# Reading a minibinder's interface with an OmpR/PhoB-type domain

The surface this binder covers runs along a target helix rich in lysine and arginine, then extends onto neighbouring strands and loops, one of which bears a tryptophan. It belongs to an OmpR/PhoB-type domain-containing protein from Chloroflexota.

Target sequence: MMNEKIAKSPLSLRRSKVFTTSDGEVVIDLKRYRVTVRGEIVRLTPMEFRLLSALVRRAGQVVPHKTLLTEVWGPEYVDKTHYLKLYIRYLRRKIEKDPSKPRYILTKWGVGYYFKP

The helical, 93-residue minibinder starts as: NSDDEDMELLFKVFQKALQRLKSSVEELVELSDDELEEALESFRRSFEKAAKSAAREYNINYKYLEIFLALFYDELDEARDHVKERRAERRRQ

This is the structural model for those sequences.
Amino acid sequence: MMNEKIAKSPLSLRRSKVFTTSDGEVVIDLKRYRVTVRGEIVRLTPMEFRLLSALVRRAGQVVPHKTLLTEVWGPEYVDKTHYLKLYIRYLRRKIEKDPSKPRYILTKWGVGYYFKP
Amino acid sequence: NSDDEDMELLFKVFQKALQRLKSSVEELVELSDDELEEALESFRRSFEKAAKSAAREYNINYKYLEIFLALFYDELDEARDHVKERRAERRRQ
Repeated sequence: MMNEKIAKSPLSLRRSKVFTTSDGEVVIDLKRYRVTVRGEIVRLTPMEFRLLSALVRRAGQVVPHKTLLTEVWGPEYVDKTHYLKLYIRYLRRKIEKDPSKPRYILTKWGVGYYFKP
Repeated sequence: NSDDEDMELLFKVFQKALQRLKSSVEELVELSDDELEEALESFRRSFEKAAKSAAREYNINYKYLEIFLALFYDELDEARDHVKERRAERRRQ
């Protein structure tokens, strides 16, 4: 039986099916495939949600381009970075208050992307 | 051309332009703010010319040209931020 304190353990937060950003504005329900942004439900395509999920499961960690491409699109897409960049652009438009100045879905230029908890 | 061929042709042009931008980072870090903006504008124009030329030569659907222009503009903005962060790190030393 797992006896983890949810509020005090970073690992228990990462095992949760519901993720809430530190500012409380973005709520991601991984089990129900639902995203709420500033109190409103935001509809994501299946591919957009897969990408967001890959980032959120590793919140705070830079996920390399090739890792995201392989996990979301498959190994034959490992070099097709334009698909990844385009879907990051789509996610930002739906989640960020100002997509040109992102707060949650951030770039490590030349390396990959990360989700800021 | 099929949609996949159009995307692949423009992607090759995009990759070449992005690699040139990435390989220039150390030089860009040495520039003043005005010089940096001029250099980034030069990268923008160079990519636009190459992408538009490819689109015309291969009769690529304009929607794909618009997509890659937007993606490259994003790269220039992100490169600017990266360069400014690198410059700030040097000043703290």

Every structure and outcome here comes from a prediction model, and binding was never measured. Each variant is built on, and compared with, the best design so far, called the working design.

## Around the target's K85 and W109

What does E75->L do in the binder's third helix?

Result: The modelled interface deteriorates sharply. Binder E75 forms a salt bridge with target K85, lies against its side chain and hydrogen-bonds to target W109. With leucine, the model finds no reliable placement for the binder, probably because a hydrocarbon side chain can replace neither polar bond.

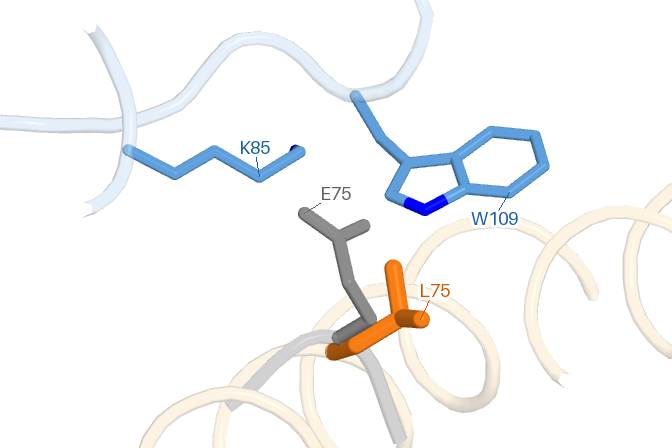
E75->L beside target K85 and W109, with the old side chain gray, the new one orange and target residues blue. Only one of the repeated predictions is pictured each time, with dashes for its possible hydrogen bonds; the text goes by what most predictions agree on, which may be fewer bonds.

How do K22->R in the binder's first helix and H82->W in its third fare together?

Result: The pair is inferior by the score. Both binder positions rest against target W109 before and after, so the contacts do not explain the loss, and neither mutation can be singled out.

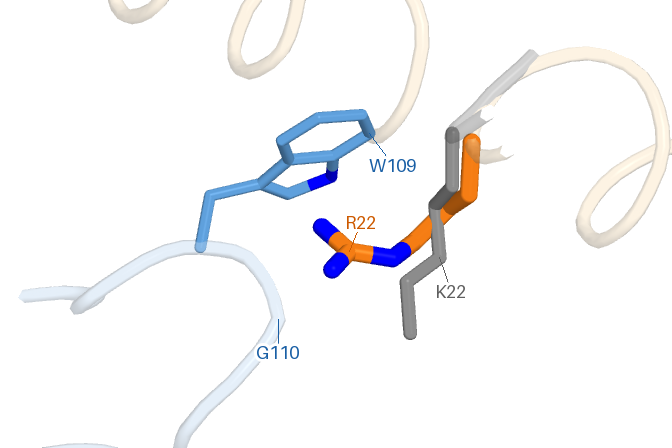
K22->R with target W109 and G110.

What follows from F14->W in the first helix?

Result: The mutation is predicted to be harmless. Binder F14 lies against target K85, and the larger tryptophan also reaches target H82. There seems to be room for either ring, but the added contact brings no clear benefit.

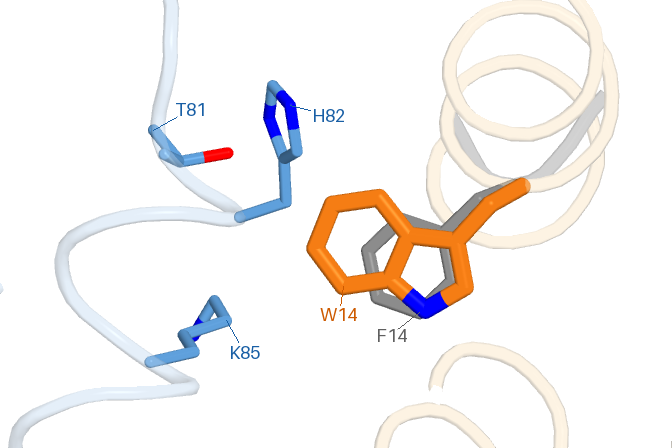
F14->W with target T81, H82 and K85.

What about L21->I, further along that helix?

Result: The modelled interaction is essentially unchanged. Leucine and isoleucine both sit against target W109, whose ring apparently accepts either shape of hydrophobic partner.

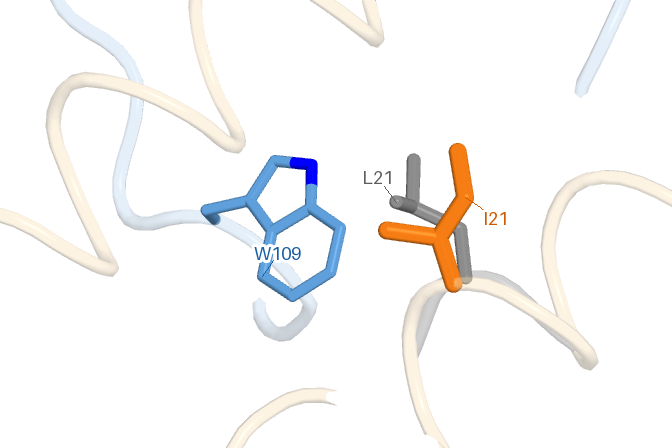
L21->I with target W109.

How does the third helix respond to L71->V?

Result: The modelled interaction gets much weaker. Binder L71 nestles against target H82, K85 and L86, while the shorter valine misses H82. Binder E75 also shifts its packing from target K85 to W109, and binder E78 loses touch with W109. Leucine's reach may help seat the whole helix.

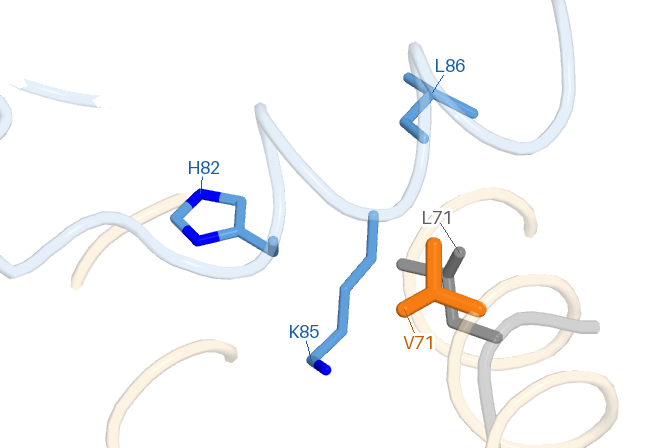
L71->V with target H82, K85 and L86.

## Across the site, from the target's R92 to D79

What happens with E78->R in the third helix?

Result: This variant is far inferior by the score. Binder E78 makes a salt bridge with target R92, hydrogen-bonds to target T107 and lies against T107 and W109. The arginine variant has no dependable pose, plausibly because it brings a positive charge to a positive partner.

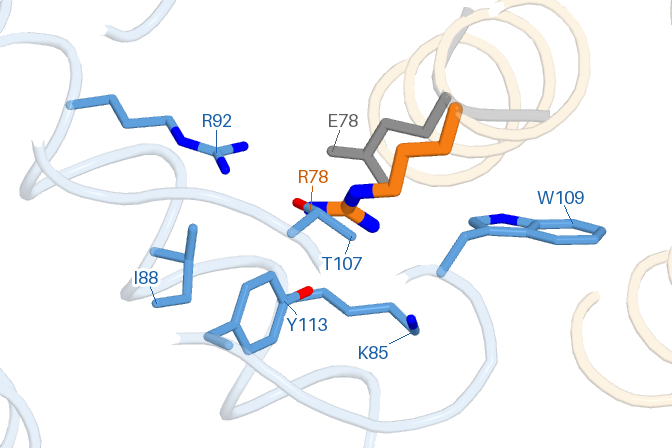
E78->R, laid onto the earlier design's pose, with target K85, I88, R92, T107, W109 and Y113.

What is the effect of Q15->F in the first helix?

Result: It is predicted to be very harmful. Binder Q15 only grazes target D79, yet phenylalanine leaves the binding position uncertain. A bulky, nonpolar ring may fit poorly beside this charged loop.

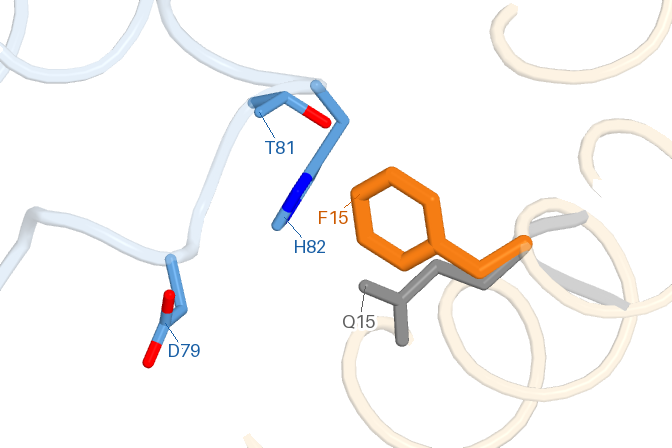
Q15->F, laid onto the earlier design's pose, with target D79, T81 and H82.

How does the third helix take A70->S together with E75->P?

Result: The modelled interface deteriorates severely, and no convincing pose remains. Binder A70 only brushes target R89, whereas binder E75 bonds to target K85 and W109. Proline removes the carboxylate and tends to disrupt helices, making it the likelier cause, though the serine's share is unknown.

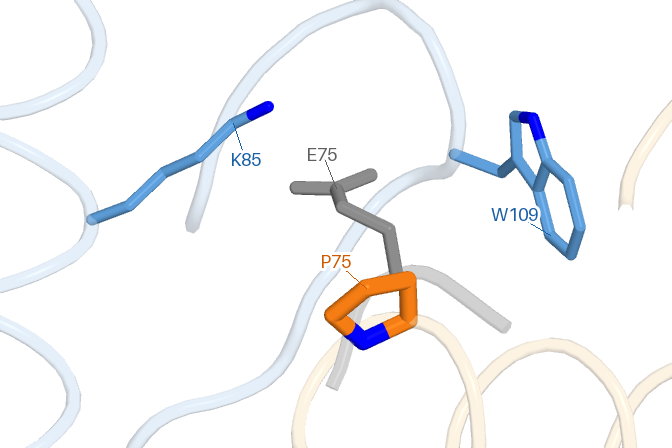
E75->P with target K85 and W109.

What does F68->L change in the same helix?

Result: The modelled interaction gets weaker. Binder F68 rests on target H82, which leucine scarcely reaches, and binder E78 loses its contact with target W109. A broad aromatic ring probably covers the histidine better.

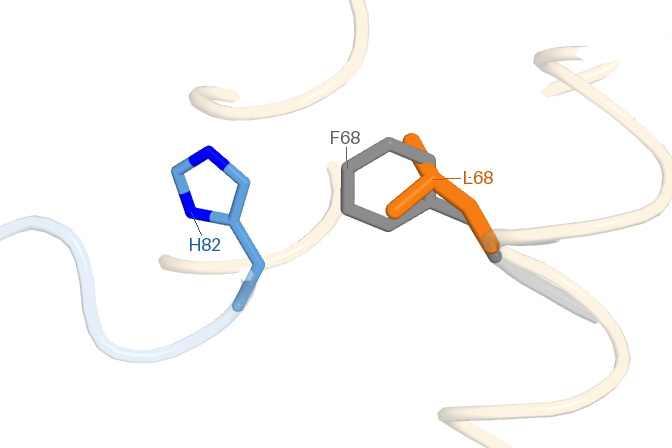
F68->L with target H82.

Where does E78->S leave the design?

Result: It is inferior by the score. The binder's serine touches target W109 but loses the salt bridge to R92 and the contacts with T107. Together with the arginine variant, this suggests that both glutamate's negative charge and its length matter.

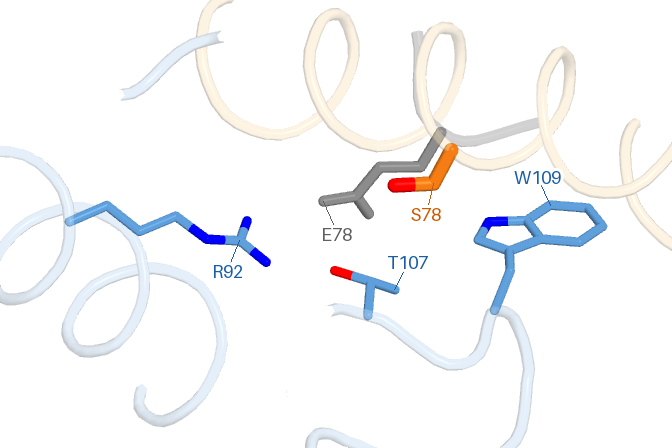
E78->S with target R92, T107 and W109.

## The target's W109 loop and the rim of the site

What comes of pairing H82->D with K84->R in the third helix?

Result: The combination is predicted to be strongly harmful, and the model cannot place the binder with confidence. Binder H82 lies against target W109, while binder K84 has no regular partner on the target. Replacing a ring with a small acid beside tryptophan is a plausible cause, but the mutations are not tested separately.

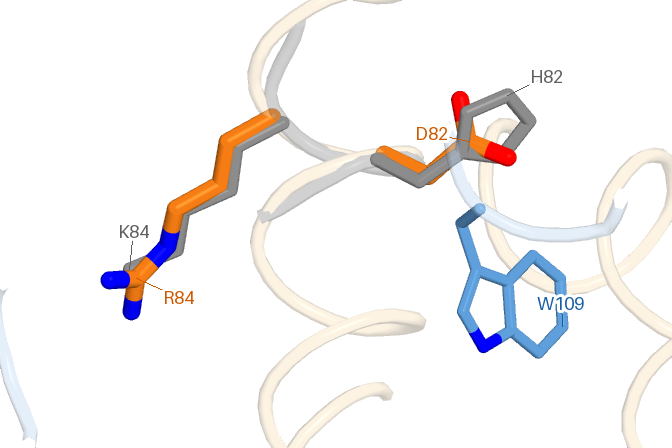
H82->D and K84->R, laid onto the earlier design's pose, with target W109.

How does V25->W play out in the first helix?

Result: The modelled interaction becomes far weaker. Valine and tryptophan both contact target W109, but in the variant binder E78 no longer does. The large ring may crowd the binder residues gathered around W109.

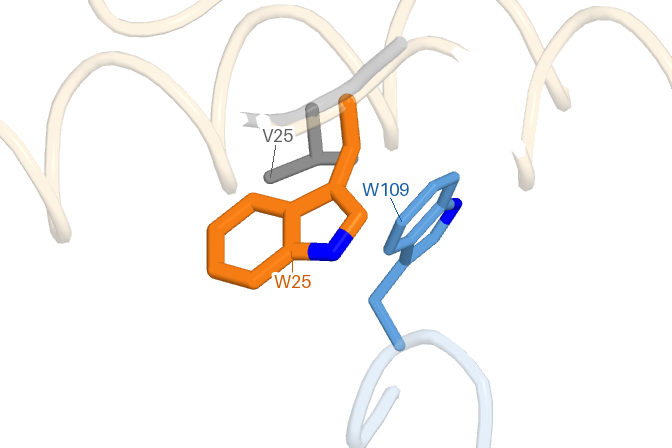
V25->W with target W109.

What do D77->R and A79->G do together in the third helix?

Result: The modelled interface improves, and both mutations enter the working design. Binder D77 has no consistent target contact, while arginine reaches target S100, lying against it and hydrogen-bonding to its backbone, despite the like charge of target R92 nearby. Binder A79 rests on target W109, which glycine hardly touches, and binder E75 gains a backbone hydrogen bond to W109. Glycine may let that loop settle closer, but either mutation could account for the gain.

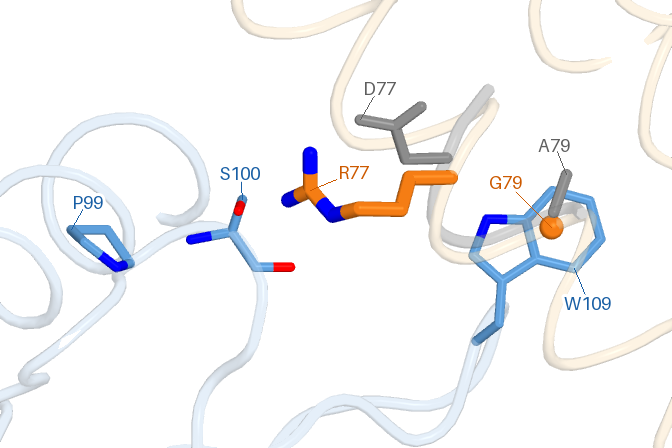
D77->R and A79->G with target P99, S100 and W109.

What about F11->M in the first helix with E78->H in the third?

Result: By the score, this variant is far inferior, and its pose is unreliable. Binder F11 lies against target K80 and H82, and binder E78 pairs with target R92. Losing the acid fits the other results at position 78, although methionine may contribute too.

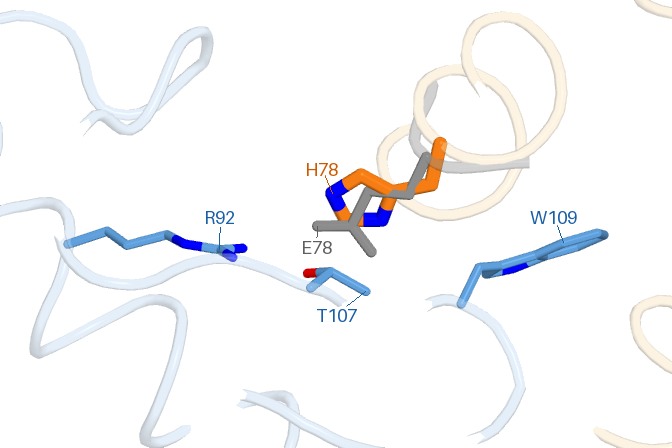
E78->H with target R92, T107 and W109.

## The edge by the target's D79, and beyond the contact surface

What does Q15->N do in the first helix?

Result: The score barely moves, so the working design keeps glutamine. The shorter asparagine gives up the faint contact with target D79. Set beside the phenylalanine variant, this suggests that a modest polar side chain matters more than that contact.

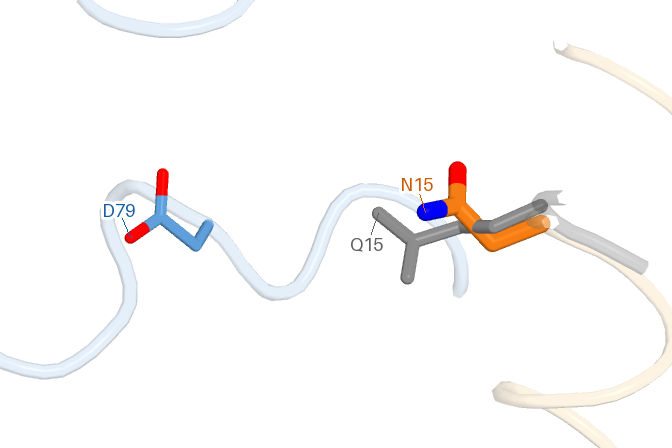
Q15->N with target D79.

How does F11->A fare in the same helix?

Result: The modelled interaction gets stronger, and alanine joins the working design. It keeps phenylalanine's contact with target H82 and drops the one with K80, while binder Q15 gains a hydrogen bond to the backbone of target D79. Removing the ring may let the helix approach this loop more closely.

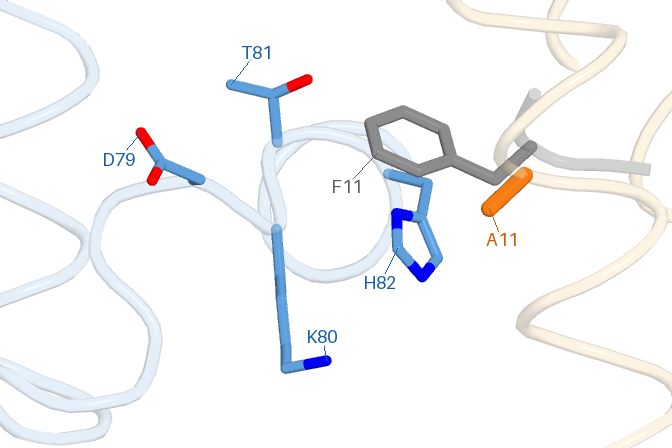
F11->A with target D79, K80, T81 and H82.

What follows from R87->I in the third helix?

Result: The mutation is predicted to be helpful and is carried forward. Neither side chain at this binder position has a lasting contact with the target, so the contacts leave the gain unexplained.

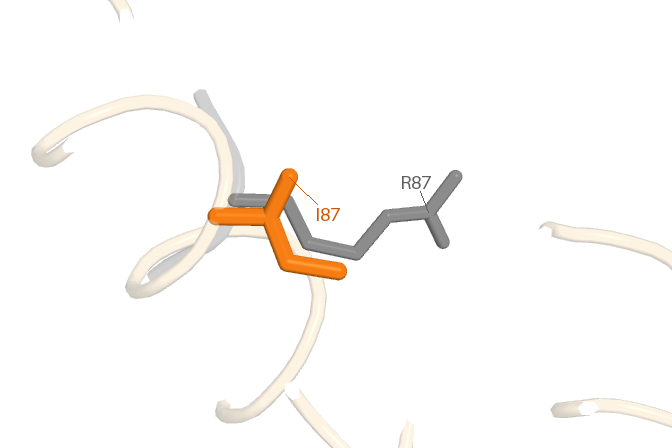
R87->I, with no target residue close enough to be drawn.

## What the target wants from a binder

The best design combines F11->A, D77->R, A79->G and R87->I. It is far superior to the start by the score, and its interface is predicted with confidence.

Final sequence: NSDDEDMELLAKVFQKALQRLKSSVEELVELSDDELEEALESFRRSFEKAAKSAAREYNINYKYLEIFLALFYDELREGRDHVKERIAERRRQ

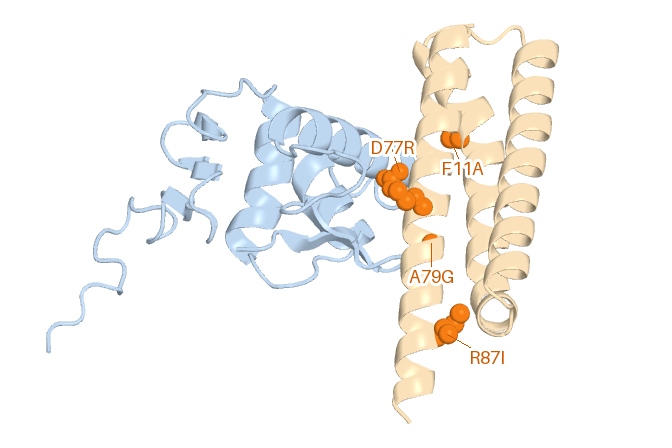
The whole final complex, with the target pale blue, the binder pale orange and the side chains that differ from the start as orange spheres.

The predictions favor acids facing the target's basic residues. Binder E75 pairs with target K85 and hydrogen-bonds to W109, while binder E78 engages target R92 and T107. Every variant that replaces either glutamate loses ground. Binder E8 and D74 also form salt bridges, with target K80 and R89 respectively, though neither is tested.

Against target H82, K85 and L86, the model prefers substantial hydrophobic side chains: leucine at binder position 71, phenylalanine at 68 and either tested aromatic at 14. Around target W109 it favors moderate bulk, with leucine or isoleucine at binder position 21 and valine at 25. Binder K22 and H82 also line this ring, but are changed only in paired mutations.

At the edges, the predictions favor alanine at binder position 11, a polar amide at 15, and arginine at 77 together with glycine at 79. Isoleucine at 87 is favored for reasons the interface does not reveal. They argue against removing the acids at 75 and 78, shortening the side chains at 68 and 71, or placing large rings at 15 and 25.